The target was a transcriptional regulator from Paraglaciecola, possibly a single domain of that protein.

Target sequence: MHLRTRKVIRKPEIKALTGLSNTSYFEQINKGLTVPFFSIGARAVAVYEDEITTVTTARAAGKSDDELREIVKALIKLREQSANDLFKHLAA

Starting minibinder sequence: NEEEEEKDRRIVERLREAIRFAKRLLRRFARTGDEEGARIAQAILNQLEPSLYFFLDEDEEEEQ

All structures and binding effects described here came from computation rather than measurement.

## Round 1: D8N+Y53F+F55Y

In the binder's first helix, D8 hydrogen-bonded to target N22 and T23. In its second, Y53 lay against target R43 and V45, and F55 against N22, T23 and F26. Together, the changes were predicted to render the binder far less potent, and no reliable binding arrangement emerged. Even these conservative substitutions may have disturbed the fit around N22 by removing a charge and adding a hydroxyl.

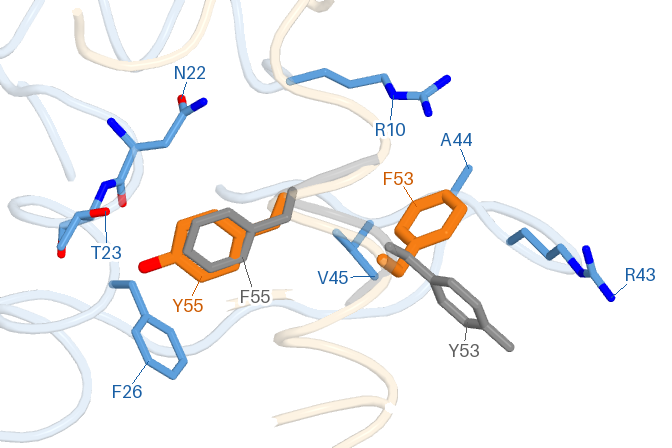
F55Y and Y53F overlaid on the earlier pose near target N22, F26 and V45, with old side chains gray, new ones orange and target residues blue. Each close-up shows one of several predicted models, with close polar atoms joined by dashes; only those that persist from model to model count as bonds in the text.

## Round 2: F54M+E58D

The binder's F54, in the second helix, nestled among target K11, N22, Y25 and F37, while E58, in the following loop, only grazed K11 and P12. This variant was expected to bind much more weakly than the starting design. It could not be placed with confidence, perhaps because flexible methionine filled the site less well than a flat ring.

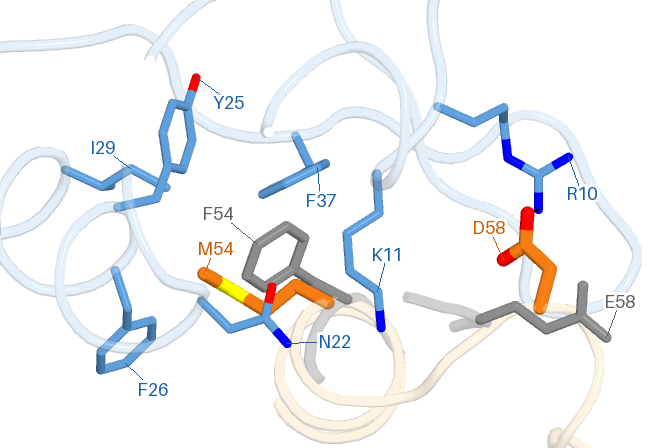
F54M and E58D with target K11, N22, Y25 and F37.

## Round 3: E4W+D59N+E61K

Binder E4, in the first helix, and E61, in the loop, brushed target S21 and P12, respectively. Loop residue D59 formed salt bridges with target K11 and K15. According to the prediction, the changes made the binder far worse at holding the target, leaving its position uncertain. Removing two acids and adding a lysine probably suited this positively charged patch poorly.

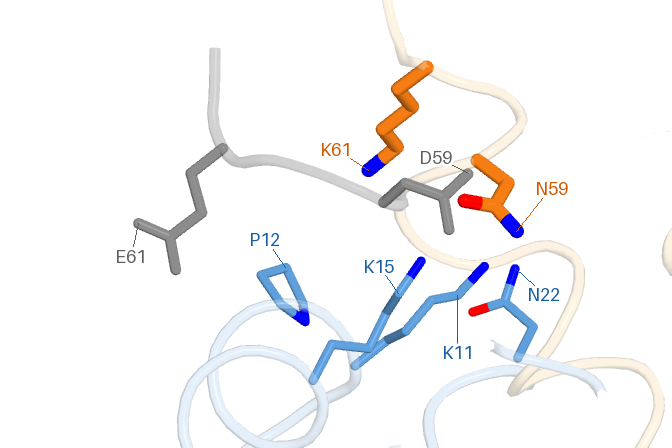
D59N and E61K superimposed on the earlier pose beside target K11, P12 and K15.

## Round 4: I11V+P50N

The binder's I11, in the first helix, touched target T23 and F26, and P50, in the second, rested on target F37. The prediction suggested that this variant might well bind far more tightly than the starting design, and both changes were carried forward.

V11 kept the contact with target F26, while N50 lay against V45. Replacing proline restores a backbone hydrogen-bond donor and may have relaxed the helix, although the smaller valine could equally have improved the fit.

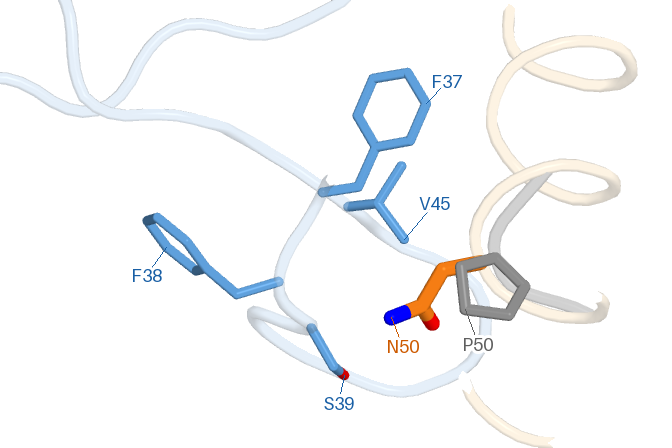
P50N with target F37, F38, S39 and V45.

## Round 5: L15V+S51W+Y53E

Binder L15 and S51 met target F26 from the first and second helices, while Y53 covered target R43 and V45. In the modelling, the variant performed far worse than the best design so far and found no convincing pose. Tryptophan may have crowded F26, and glutamate would have offered V45 little nonpolar surface.

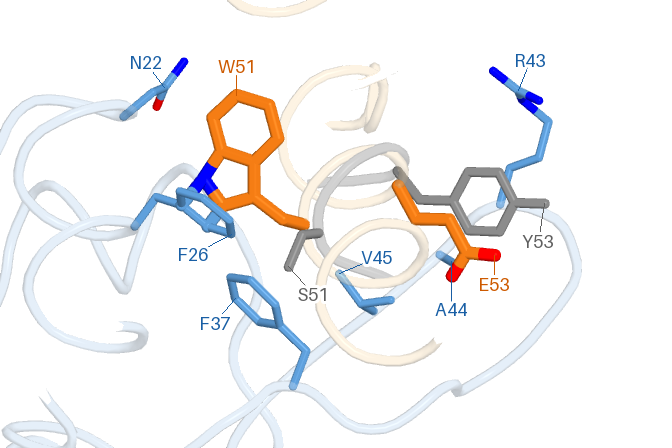
Y53E and S51W with target F26, F37, R43 and V45.

## Round 6: L15K+F54E+D59Q

Binder L15 contacted target F26, F54 sat against target Y25 and F37, and D59 paired with target K11 and K15. Predicted binding deteriorated sharply after these changes, and the complex was poorly defined. Placing charges at two hydrophobic contacts while neutralizing a salt-bridging residue offered several plausible causes.

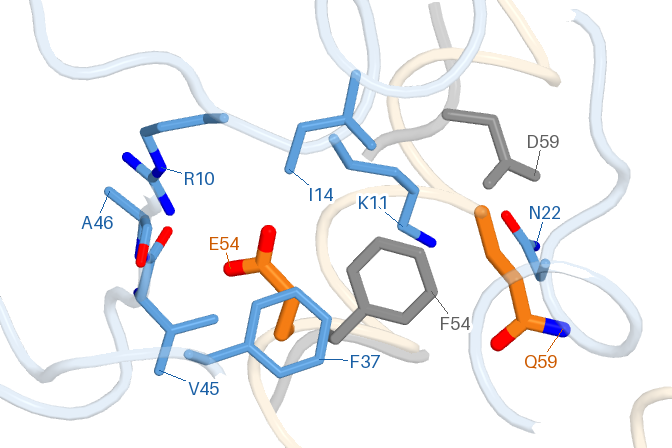
F54E and D59Q laid over the earlier pose near target K11, N22 and F37.

## Round 7: S51T+F54Y+D57T

The binder's S51 touched target F26, and F54 occupied the site beside target F37. Loop residue D57 made a salt bridge with target R10 and a backbone hydrogen bond to K11. The changes rendered the binder more potent in the prediction, and all three were retained.

T51 stayed on target F26. Y54 gained target I14 and V45 in place of Y25, and T57 kept the backbone bond but lost the salt bridge. Binder N50 now touched target F37 and hydrogen-bonded to its backbone. The added contacts along this face may have outweighed the lost charge pair.

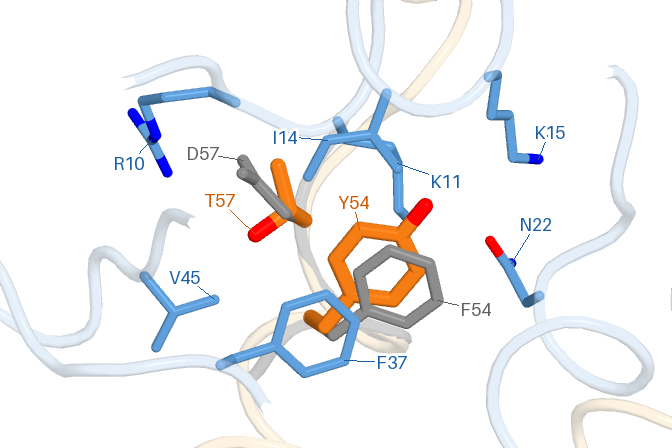
F54Y and D57T with target R10, K11, I14, F37 and V45.

## Round 8: E4D+Y54D+E58F

Binder Y54 lay among target K11, I14, N22, F37 and V45, whereas E4 and E58 only skimmed target S21 and K11. Binding was expected to be much weaker than that of the best design so far. No dependable pose was found, plausibly because a short, charged aspartate could not replace the ring in a partly hydrophobic site.

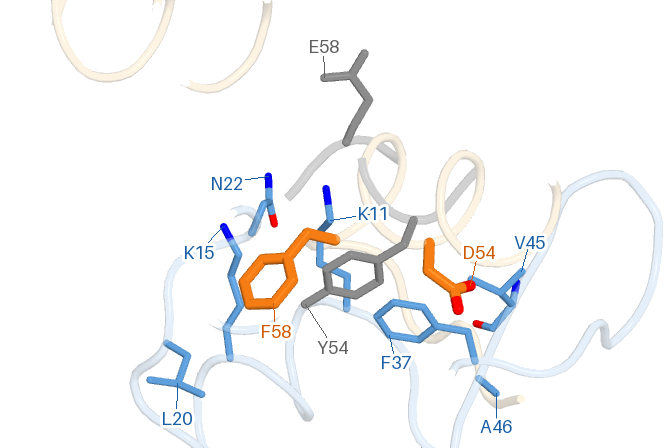
Y54D and E58F overlaid on the earlier pose near target K11, F37 and V45.

## Round 9: E4H+F55E

Binder E4 was marginal to the interface, near target S21, while F55 covered target N22, T23 and F26. According to the prediction, this pair left the binder far worse at holding the target, with no settled arrangement. Putting a carboxylate against the F26 ring seemed the likelier cause.

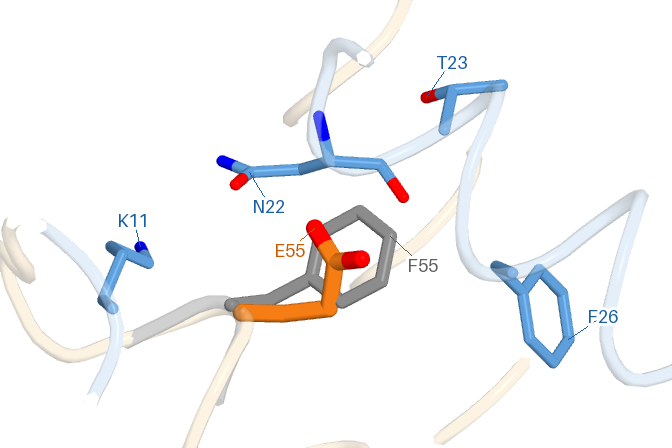
F55E superimposed on the earlier pose beside target N22, T23 and F26.

## Round 10: E4L+K7Y

In the binder's first helix, E4 and K7 made only glancing contact with target S21 and T23. As modelled, this variant might well bind less tightly than the best design so far. Y7 settled against target T23, while L4 had no consistent partner. These contacts did not explain the decline.

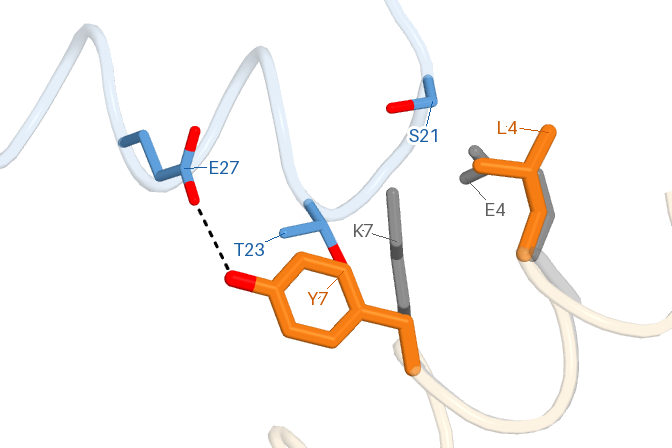
K7Y and E4L with target S21, T23 and E27.

## Round 11: E4P+Y54R+F55L

Binder E4 lay at the edge of the interface by target S21, while Y54 and F55 spanned the surface from target F37 to F26. The variant performed far worse in the prediction than the best design so far.

The binder adopted a different pose, in which P4 and R54 had no persistent contacts and L55 merely brushed target K88. Losing both rings, and bringing arginine near target K11, probably undermined the original site.

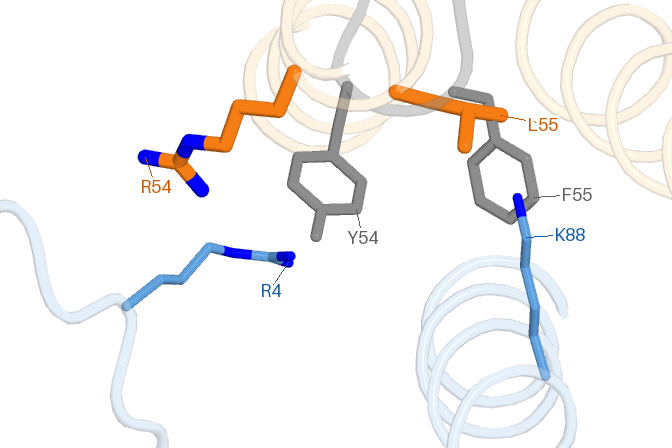
Y54R and F55L, with the old binder overlaid on the new pose, near target R4 and K88.

## Round 12: V11N+Y53Q+F55Q

Binder V11 and F55 both touched target F26, and Y53 lay on target R43 and V45. Computed binding deteriorated greatly, and the binder could not be positioned reliably. Polar amides were probably poor substitutes for side chains that had shielded hydrophobic surface from water.

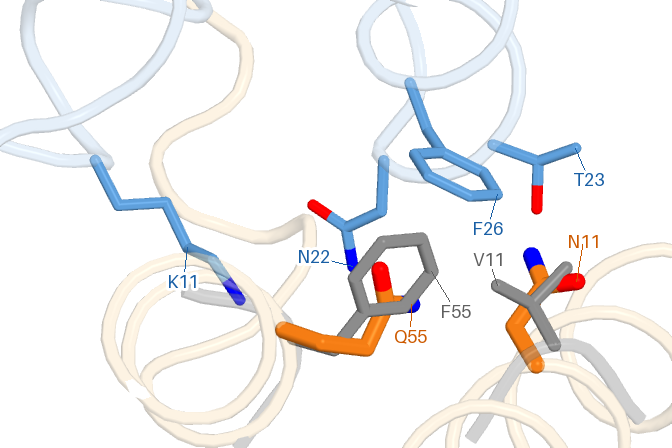
F55Q and V11N laid over the earlier pose near target N22, T23 and F26.

## Round 13: F55L+E58M

The binder's F55 contacted target N22, T23 and F26, while E58 lightly touched target K11. The pair was predicted to render the binder much less potent, and no credible complex resulted. Leucine preserved hydrophobicity, so its branched shape may have fitted badly, though removing an acid near K11 could also have mattered.

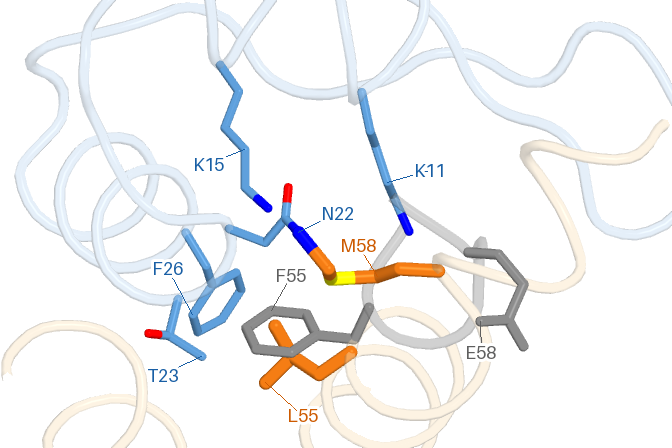
F55L and E58M with target K11, N22, T23 and F26.

## Round 14: E4D+L15F+E58Y

Binder L15 rested on target F26, with E4 and E58 on the fringes near target S21 and K11. This variant was expected to bind far more weakly than the best design so far, and its placement remained uncertain. A bulkier residue at position 15 may have crowded F26 or the binder's own helices.

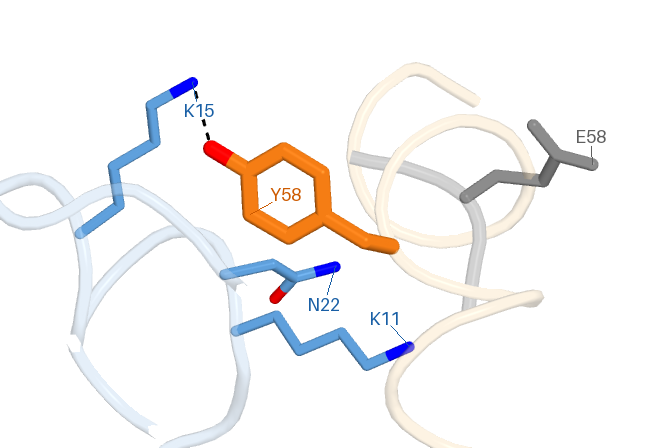
E58Y with target K11, K15 and N22.

## Round 15: Y54F+F55M

Binder Y54 touched target K11, I14, N22, F37 and V45, and F55 lay across N22, T23 and F26. According to the prediction, these changes made the binder worse at holding the target.

F54 regained target Y25 but lost I14 and V45, and binder N50 no longer rested against target F37. M55 touched only target N22 and lacked the backbone bond that F55 had made to K11. The binder's first helix gained contacts with target T23 and F26, apparently too little to compensate.

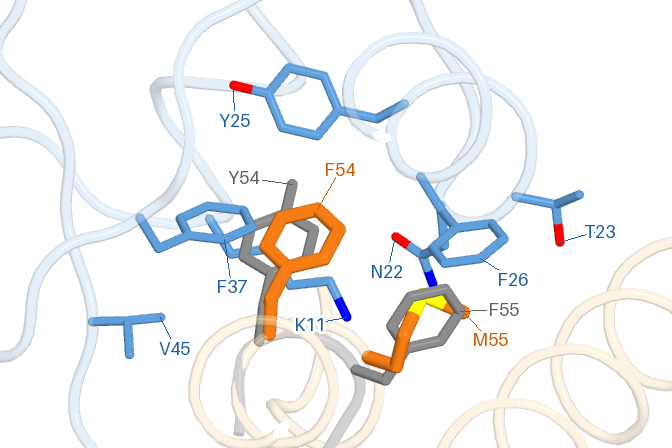
Y54F and F55M with target N22, Y25, F26, F37 and V45.

## Round 16: V11Y+N50M+F55L

Binder V11 and F55 flanked target F26, while N50 lay against target F37 and V45 and hydrogen-bonded to the F37 backbone. The modelling indicated that this variant might well bind far less tightly than the best design so far, and it gave no trustworthy pose. Methionine could not reproduce the asparagine's hydrogen bond, and tyrosine may have been too large at position 11.

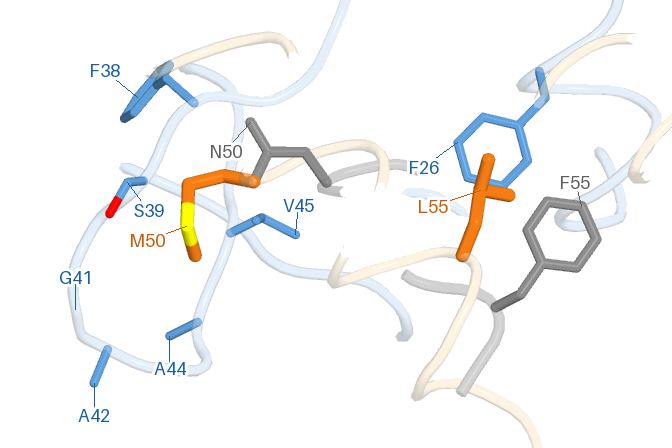
N50M and F55L with target F26, F38, S39 and V45.

## Round 17: G37R+Y53V+F55M

In the binder's second helix, G37 had no lasting target contact, Y53 lay on target R43 and V45, and F55 covered N22, T23 and F26. The variant was predicted to perform better than the best design so far, and all three changes were carried forward.

R37 also lacked a steady partner, though replacing glycine may have stabilized the helix. V53 added target A44 to its contacts, and M55 touched only N22. Binder K7 now met target T23, while binder R14 lay against F26 and formed a salt bridge with E27. Binder Y54 lost target I14, and T57 no longer rested on K11. Because F55M also appeared in round 15, with the opposite outcome, its value probably depended on the accompanying residues.

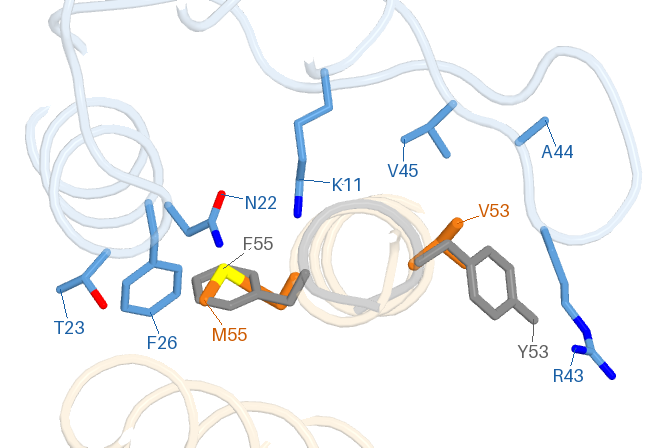
F55M and Y53V with target N22, F26, R43, A44 and V45.

## Round 18: K7S+M55L+E58Q

Binder K7 rested on target T23 and M55 on target N22, while E58 grazed K11. Predicted binding deteriorated markedly after these changes. S7 hydrogen-bonded to target T23, L55 still touched N22, and Q58 had no regular contact. So small a shift in contacts did not account for the loss, although leucine at position 55 had featured in other poorly performing variants.

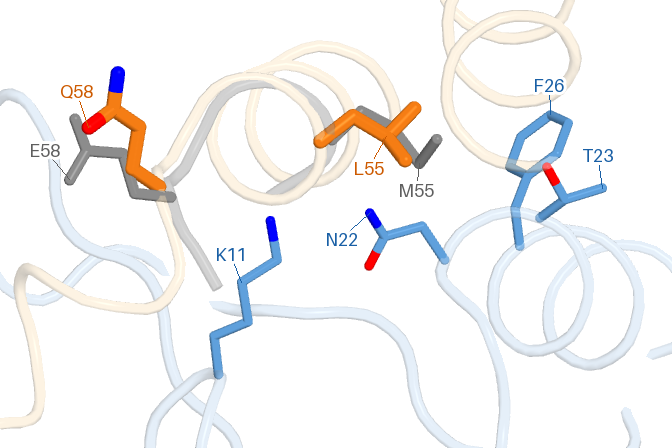
M55L and E58Q with target K11, N22, T23 and F26.

## The resulting design

The best design overall came from round 17 and carried I11V+G37R+P50N+S51T+Y53V+F54Y+F55M+D57T. It was predicted to bind far better than the starting design, with a confidently modelled interface.

Final sequence: NEEEEEKDRRVVERLREAIRFAKRLLRRFARTGDEERARIAQAILNQLENTLVYMLTEDEEEEQ

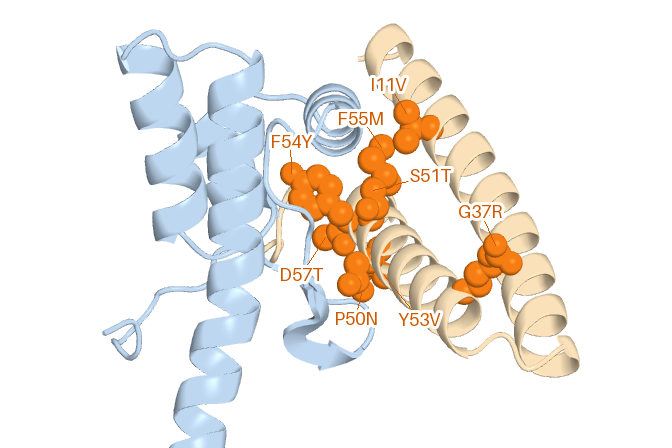
The final complex, with the target pale blue, the binder pale orange and side chains differing from the start shown as orange spheres.

## What the target asked of a binder

The predictions favored close, largely nonpolar packing on two target patches. Around F26, the binder placed compact V11 and T51, together with L15 and R14, the last also pairing with target E27. Around target F37 and V45, it placed an aromatic ring at position 54, tyrosine in the best design, beside a small hydrophobic V53 and an N50 that hydrogen-bonded to the F37 backbone. Position 55, beside target N22, accommodated phenylalanine or methionine.

Polar contacts completed the predicted interface. Binder D8 hydrogen-bonded to target N22 and T23, the backbone at binder positions 54 and 57 engaged target K11, and acidic D59 paired with K11 and K15. The salt bridge to target R10 appeared dispensable.

The predictions disfavored variants with nonaromatic residues at binder position 54, leucine or polar residues at 55, large rings at 11, 15 or 51, or neutral replacements for D8 or D59. Variants altering the peripheral E4 or E58 also consistently fared worse. Since every round combined changes, these preferences were inferred from combinations, and none was established for a single residue.